# Side-chain replacements in a minibinder against a Coriobacteriales DNA-binding protein

The target was a DNA-binding protein from Coriobacteriales, possibly a single domain of it.

Target sequence: MVYVCEFEFWASPGGNVIAEPLSLDREGTFGTSLDDAVESAADWLSMYLDDCLMRGEQPQRVSFGHALRHGGRVIAVAVSRTLGDIPAITAADAARELGVTRGRVTQLCNEGKLESWRDGTKRMVSRASVESRKED

Starting binder sequence: MSESEKEFLELFKEAVKEGVSEAFAEFVKDFLEKLKNGKIKEIWVPDSIKEEFKKLKKANGINYEFED

Backbone model:
């Protein structure tokens, strides 16, 4: 899935560069330079898109051609993400790592306590959600 | 070509061809139209998709130059 969002970039008093998404109802990010802030915005947008992909949801509709809000610079940032980009293990491997049955893993996925999706006939579980549950 | 870049091209083609999601298809059309009309003034793309994005722009008659 390809997704593009306009950000405004402007310098903060502390010398960091702020990146504010102009169509998404979310707080932005920042970097230590313009180049770093652009990469941070791409990473931020990639994490948003990964969440949409894992939930099977479409990302928010955005518009383009925004005017400046902060006297900075508007740059459209593009990212390309697929479910294959998200670190994941099979549900069978998640059951082994968590010390539970595969049926219990299915329950946890259905309850939203593990983030999962299907890859063909296999259920994949996000590495991040397995690690988070281990810390419980 | 990376696996992610190959999937970009295939997913883009399938979204246009099959109408997998009307909201996503409308997003792609609106983005390409605004890129063609100059409403998007600067764009950043990751290095991994720069060549595919150039091909997409040419295929849609867009002569807007990449920033960096």
């Amino acid at each position: 899935m390809v997704y593009v969002c306009e950000f405004e970039f402007w310098a903060s008093p502390g010398g960091n560069v702020i990146a504010e998404p102009l169509s998404l109802d979310r707080e932005g990010t920042f970097g230590t330079s313009l180049d770093d802030a652009v990469e941070s915005a791409a990473d931020w947008l990639s994490m948003y898109l990964d969440d949409c992909l894992m939930r099977g949801e479409q990302p928010q509709r955005v518009s383009f051609g925004h005017a400046l809000r902060h006297g900075g610079r508007v740059i459209a940032v593009a990212v390309s993400r697929t479910l294959g980009d998200i670190p994941a293990i099979t549900a069978a491997d998640a059951a082994r790592e968590l010390g539970v049955t595969r049926g219990r893993v299915t329950q946890l996925c259905n309850e939203g306590k593990l983030e999962s999706w299907r890859d063909g006939t296999k259920r994949m579980v996000s590495r991040a959600s397995v690690e988070s549950r281990k810390e419980d | 070509m990376s696996e992610s870049e190959k999937e970009f091209l295939e997913l883009f083609k399938e979204a246009v061809k099959e109408g997998v999601s009307e909201a996503f298809a409308e997003f792609v059309k609106d983005f390409l139209e605004k890129l063609k009309n100059g409403k998007i003034k600067e764009i950043w793309v990751p290095d991994s998709i720069k060549e595919e994005f150039k091909k997409l722009k040419k295929a849609n008659g867009i002569n807007y130059e990449f920033e960096d």

All structures and binding effects described here were computed rather than measured, however plausible they may seem.

1. With E7K and E42A, the binder's predicted hold on the target loosened. E7, in the binder's first helix, had rested against target T82. E42, in its strand, had formed a salt bridge with target R73, touched I75 and hydrogen-bonded to A76 backbone to backbone. Alanine cannot keep the salt bridge, but the candidate had no reliable pose in which to trace the loss. The starting sequence remained the working design.

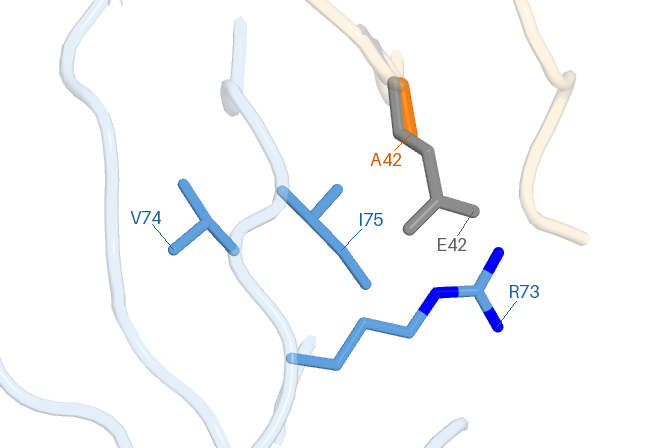
E42A is shown near target R73, V74 and I75, with the old side chain gray, the new one orange and the target's residues blue. In every panel, a dashed line is a polar contact in that particular model; the text follows the consensus of the predictions, so the two can differ.

2. As a result of K34N and I40T, predicted affinity decreased. Binder K34, in the second helix, and I40, in the following loop, had both lain against F64 in a target loop. Shorter, polar side chains offer an aromatic ring less hydrocarbon surface, which may explain why the complex became uncertain. Neither replacement was kept.

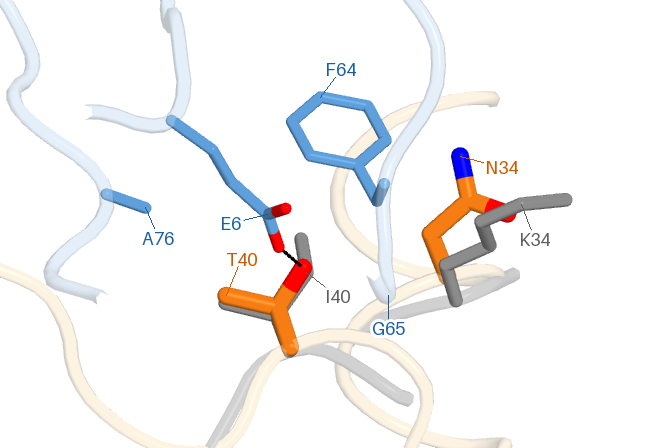
I40T and K34N are shown with target E6, F64, G65 and A76.

3. Modelled binding with F8L, K39R, I40M and E42A worsened. F8 in the binder's first helix had covered target V2, while loop residue K39 had only grazed target E6 and G65. The candidate also altered the side chain at 40, beside target F64, and removed the charge that paired with target R73. It could not be placed with confidence and was set aside.

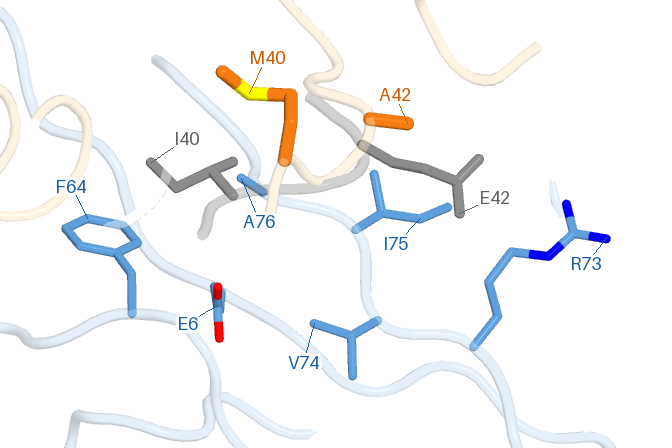
E42A and I40M are shown with target F64, R73, I75 and A76.

4. With F8H, F27Y, F31R and E42A, the computed hold weakened. From the binder's second helix, F27 had packed against target Y3, V4, V62 and F64, and F31 against V4 and F64. Together with the histidine facing target V2, the replacements brought polar or charged groups to a largely nonpolar surface, where shedding their water would probably be costly. No dependable pose emerged, and the working design stood.

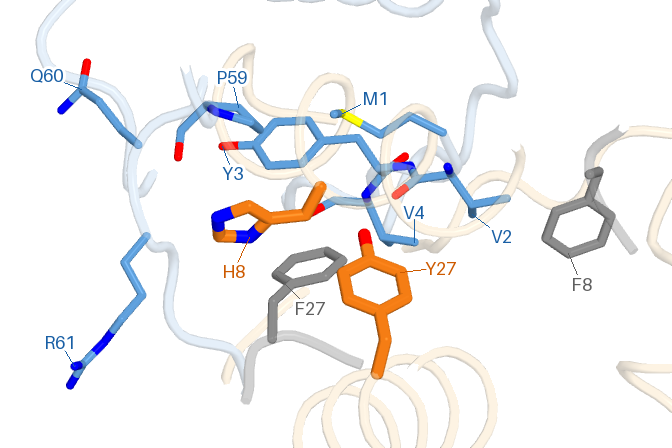
F27Y and F8H are shown near target M1, V2, Y3 and V4, with the candidate laid onto the earlier design's pose.

5. As a result of E7K, E26D, K39R and I49T, expected affinity fell. Apart from the contact of binder E7 with target T82, these positions were peripheral: E26 in the second helix brushed target R61, and loop residues K39 and I49 brushed E6 and G65, and S80, respectively. Such light contacts did not explain why the pose became unreliable. The candidate was dropped.

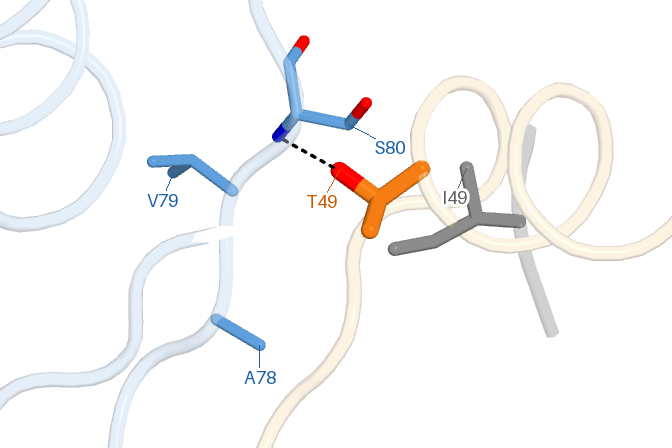
I49T is shown beside target A78, V79 and S80.

6. Predicted binding with E7Q and F31R worsened. Glutamine removed a charge beside target T82, and arginine put one where the binder's ring had met target V4 and F64. The arginine seemed the likelier cause, since it had no complementary charge on those side chains, but it was not tested alone. The arrangement of the complex was left in doubt, and neither replacement was retained.

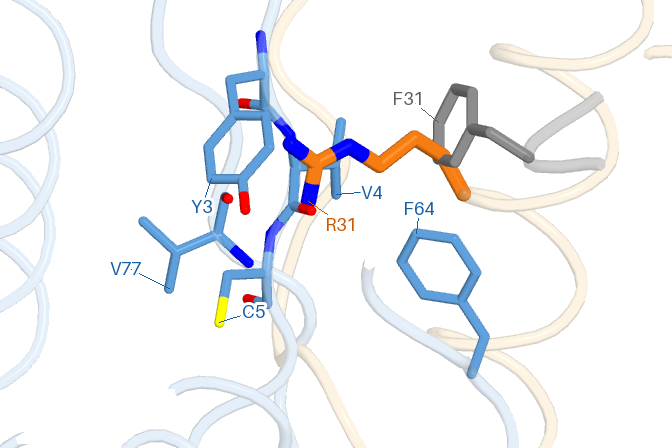
F31R is shown near target Y3, V4 and F64, with the candidate overlaid on the earlier design's pose.

7. With K34L, K39S, I43M and W44M, the modelled hold loosened. In the binder's strand, I43 had rested on target A76, and W44 had covered V38, A42 and V77 while its backbone bonded to A76 and A78. Flexible methionines may have supported this strand pairing less well, although positions 34 and 39, near the target's F64 loop, changed too. The candidate lacked a trustworthy pose and was discarded.

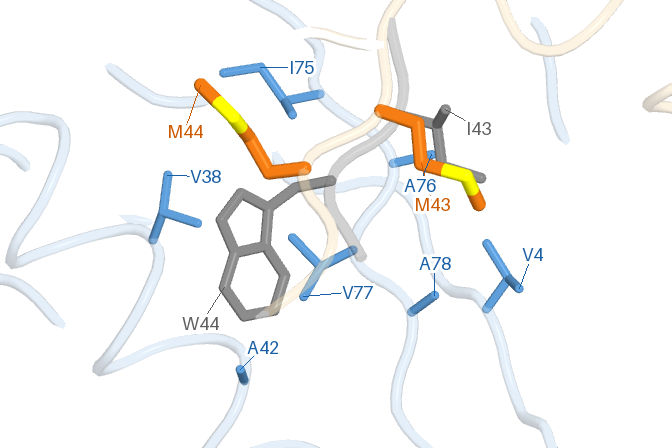
W44M and I43M are shown with target V38, A42, A76, V77 and A78.

8. As a result of E7T and E42P, computed affinity decreased. Threonine shortened the binder side chain next to target T82. Proline removed the charge facing target R73 and, having no amide hydrogen and a constrained backbone, was probably ill suited to pairing with target A76. No convincing complex formed, and the starting sequence was still the working design.

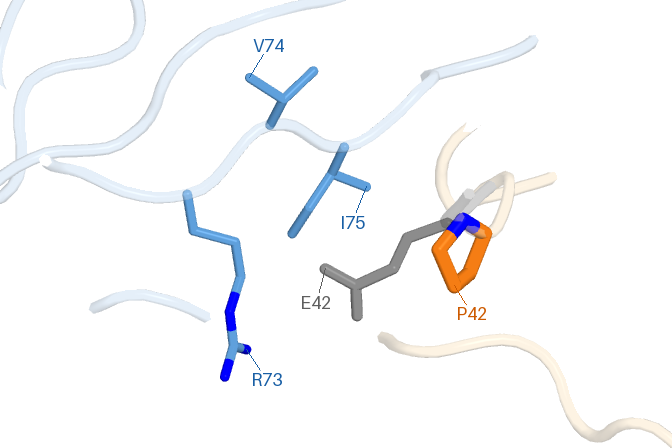
E42P is shown beside target R73, V74 and I75.

9. Predicted binding with F27Q, K34P, E42A and W44K improved greatly, and the pose shifted. Binder Q27 touched target V2 in place of the broad patch that F27 had covered, and P34 rested on target F64 as the lysine had. Binder A42 gave up the salt bridge to R73 but kept the I75 contact and the backbone bond to A76. K44 lost tryptophan's contacts with target A42 and V77, yet preserved the strand pairing, packed against V38 and formed a salt bridge with E39. Lysine plausibly suited this target helix by offering a hydrocarbon stem to the valine and a positive tip to the glutamate.

Elsewhere, binder V28 reached target V2 as F8 left it, F31 gained Y3, and K39 settled against F64. No single replacement could be credited, and E42A had also appeared in three losing candidates. All four were carried into the new working design.

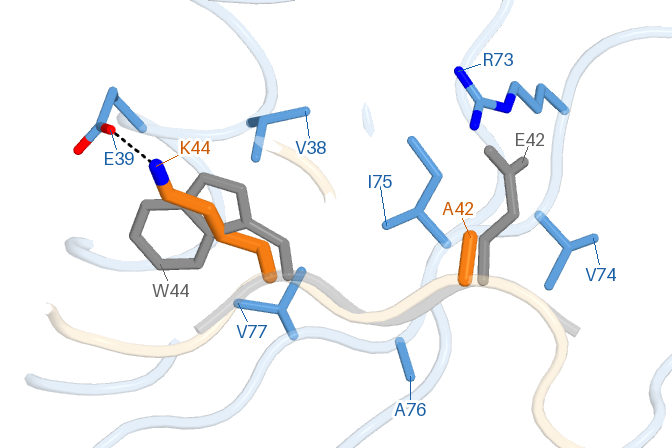
W44K and E42A are shown with target V38, E39, R73, I75 and A76.

10. With A42V, I43T, I49L and D68L, the predicted hold loosened sharply. Binder A42 and I43 had lain against target I75 and A76, I49 had by now packed on V2 and S80, and the terminal D68 had skimmed D35. Added bulk at 42 or a hydroxyl at 43 could have disturbed the paired strands, but no firm pose was available to show it. The working design was unchanged.

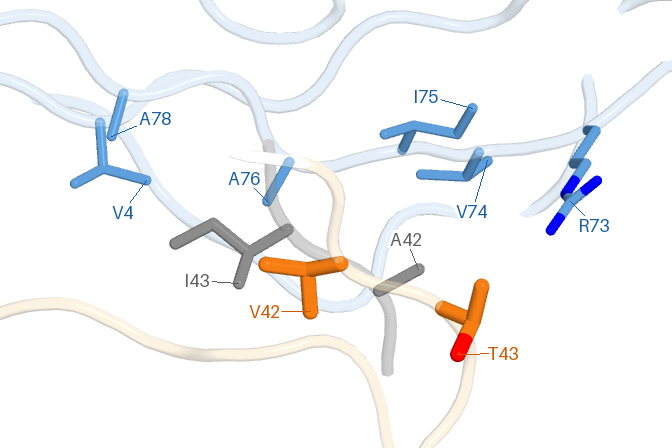
A42V and I43T are shown near target V4, I75, A76 and A78.

11. As a result of F24W, F31I, I40V and D68N, expected affinity dropped steeply. Binder F24, in the second helix, and D68 had made only glancing contact with target V2 and D35. F31, however, had spanned target Y3, V4 and F64, and I40 had also met F64. Both became smaller while staying nonpolar, suggesting that this patch needed size and shape as well as hydrophobicity. The pose became uncertain, and nothing was kept.

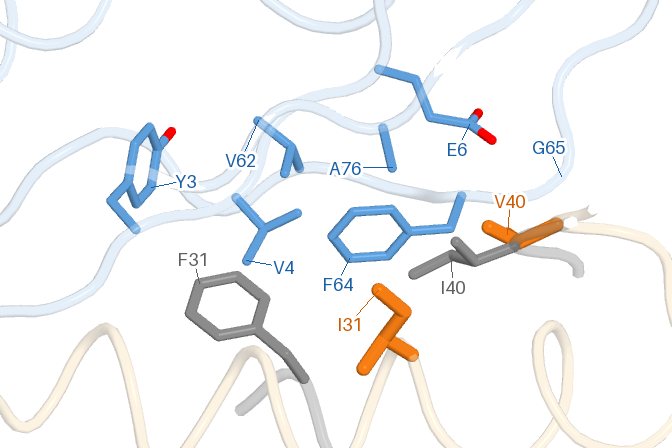
F31I and I40V are shown with target Y3, V4, F64 and A76.

12. Modelled binding with V28D and F31H worsened greatly. Both positions lay in the binder's second helix, with V28 against target V2 and F31 against Y3, V4 and F64. Aspartate brought a charge, and histidine a smaller, polar ring, to contacts that had probably relied on excluding water. The candidate found no secure placement and was rejected.

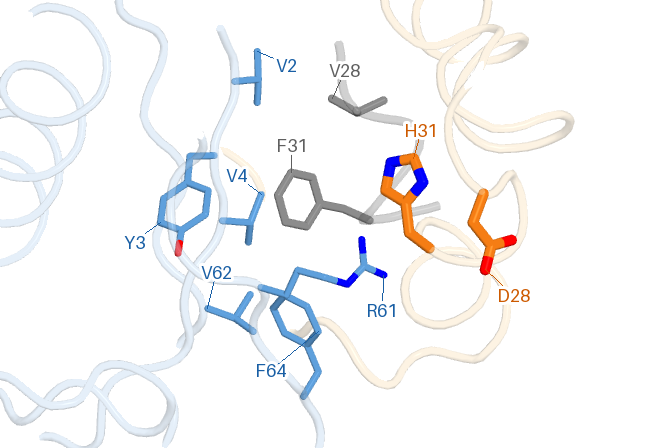
F31H and V28D are shown near target V2, Y3, V4 and F64, with the candidate superimposed on the earlier design's pose.

13. With I40M and I43Y, the computed hold weakened greatly. The two binder isoleucines had packed against target F64 and A76, respectively. Methionine lacks isoleucine's compact branch, and tyrosine may have been too large for the space beside the target strand. The resulting complex was too uncertain to confirm either idea, and both isoleucines stayed.

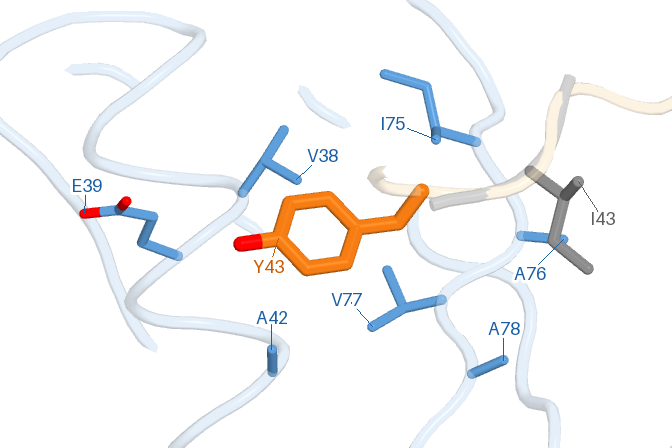
I43Y is shown with target I75, A76, V77 and A78.

14. As a result of D30E and I43T, predicted affinity decreased greatly, and confidence in the pose was lost. D30, in the binder's second helix, had made no lasting contact with the target, and glutamate conserved its charge. Suspicion therefore fell mainly on threonine, which kept isoleucine's branching but presented a smaller, polar side chain to target A76. An indirect effect of D30E remained possible, and neither was adopted.

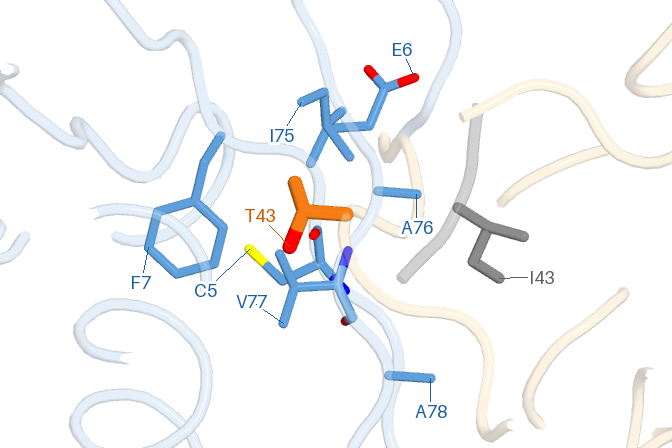
I43T is shown near target I75, A76, V77 and A78, with the candidate placed on the earlier design's pose.

15. Expected binding with V16S and E67I improved. Position 16, in the binder's first helix, had no persistent target contact before or after. In the terminal loop, E67 had paired with target R73 and touched I75. Isoleucine kept the I75 contact, and binder E65 took over the salt bridge. The gain may have come from giving each target residue a matching partner, one nonpolar and one acidic, although a contribution from V16S could not be excluded. Both replacements entered the working design.

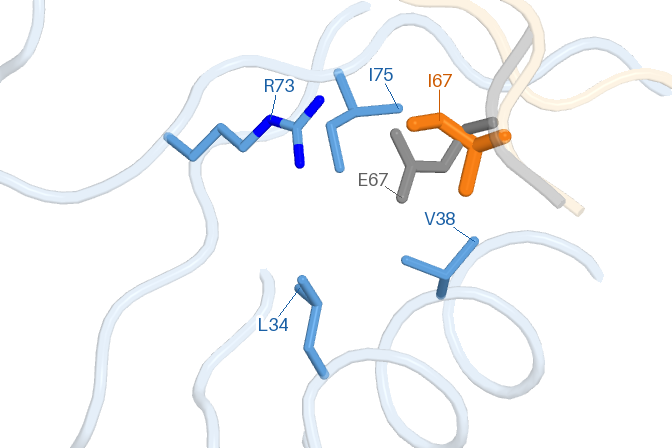
E67I is shown with target L34, V38, R73 and I75.

16. With F31M, P34W, F53M and E65Y, the predicted hold loosened drastically. The binder lost the ring that had spanned target Y3, V4 and F64, and another, in its third helix, that had rested on target A78. A bulky tryptophan replaced the proline beside target F64, and tyrosine removed the charge paired with R73. Any of these could have cost the candidate its well-defined pose, and none was retained.

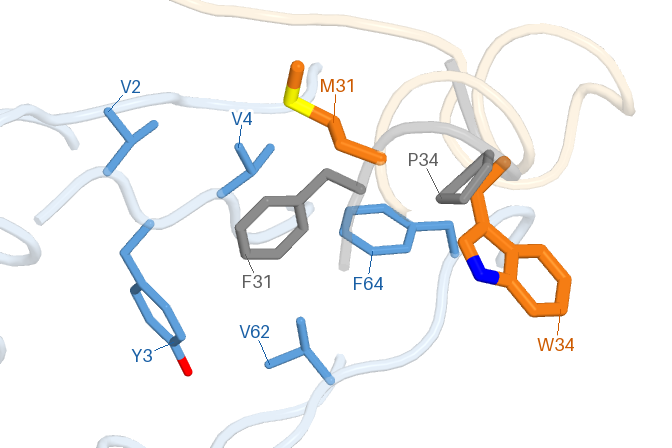
F31M and P34W are shown near target Y3, V4, V62 and F64, with the candidate laid over the earlier design's pose.

17. As a result of E14K, I43V, K44W and E52H, computed affinity decreased. Binder helix positions 14 and 52 stayed without steady target contacts, and V43 still packed on target A76. W44 kept the backbone bonds and the V38 contact and regained target A42, but lost the salt bridge to E39. Binder V45 also displaced F53 as a contact for target A78. The result was consistent with the charge pair being worth more than the extra aromatic surface, though the smaller residue at 43 may have contributed. The candidate was not kept.

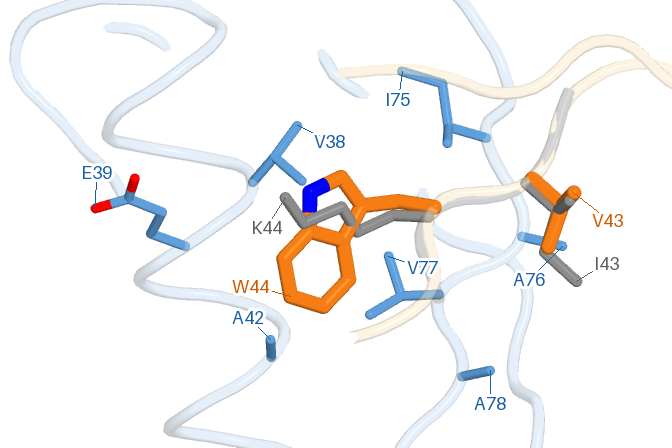
K44W and I43V are shown with target V38, E39, A42, A76 and A78.

The best design overall was candidate 15, which carried V16S, F27Q, K34P, E42A, W44K and E67I. It was predicted to bind far better than the starting sequence, with a confidently modelled interface.

Final binder sequence: MSESEKEFLELFKEASKEGVSEAFAEQVKDFLEPLKNGKIKAIKVPDSIKEEFKKLKKANGINYEFID

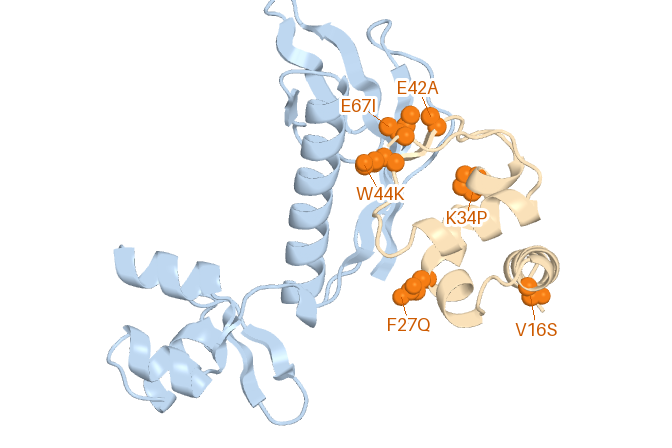
The whole final complex is shown with the target pale blue, the binder pale orange and the side chains that differ from the start as orange spheres.

The predictions favored a binder that paired its strand with the target's, through backbone hydrogen bonds from binder position 42 to target A76 and from 44 to A76 and A78. The preferred side chains there were a small alanine at 42 against target I75, a branched, nonpolar isoleucine at 43 against A76, and a lysine at 44 that reached both V38 and E39. Binder P46 and F53 added nonpolar cover over target A78, and the terminal loop supplied an acid at 65 for R73 and an isoleucine at 67 for I75.

On the adjoining nonpolar patch, the predictions favored phenylalanine at binder position 31 across target Y3, V4 and F64, with P34, K39 and I40 gathered around F64 and with Q27, V28 and I49 against V2. They disfavored candidates that replaced F31 or I40, put a charge at 28, placed proline at 42, or made position 43 polar or bulky. Because every candidate combined several replacements, these preferences were inferences about the combinations tried and remained untested one position at a time.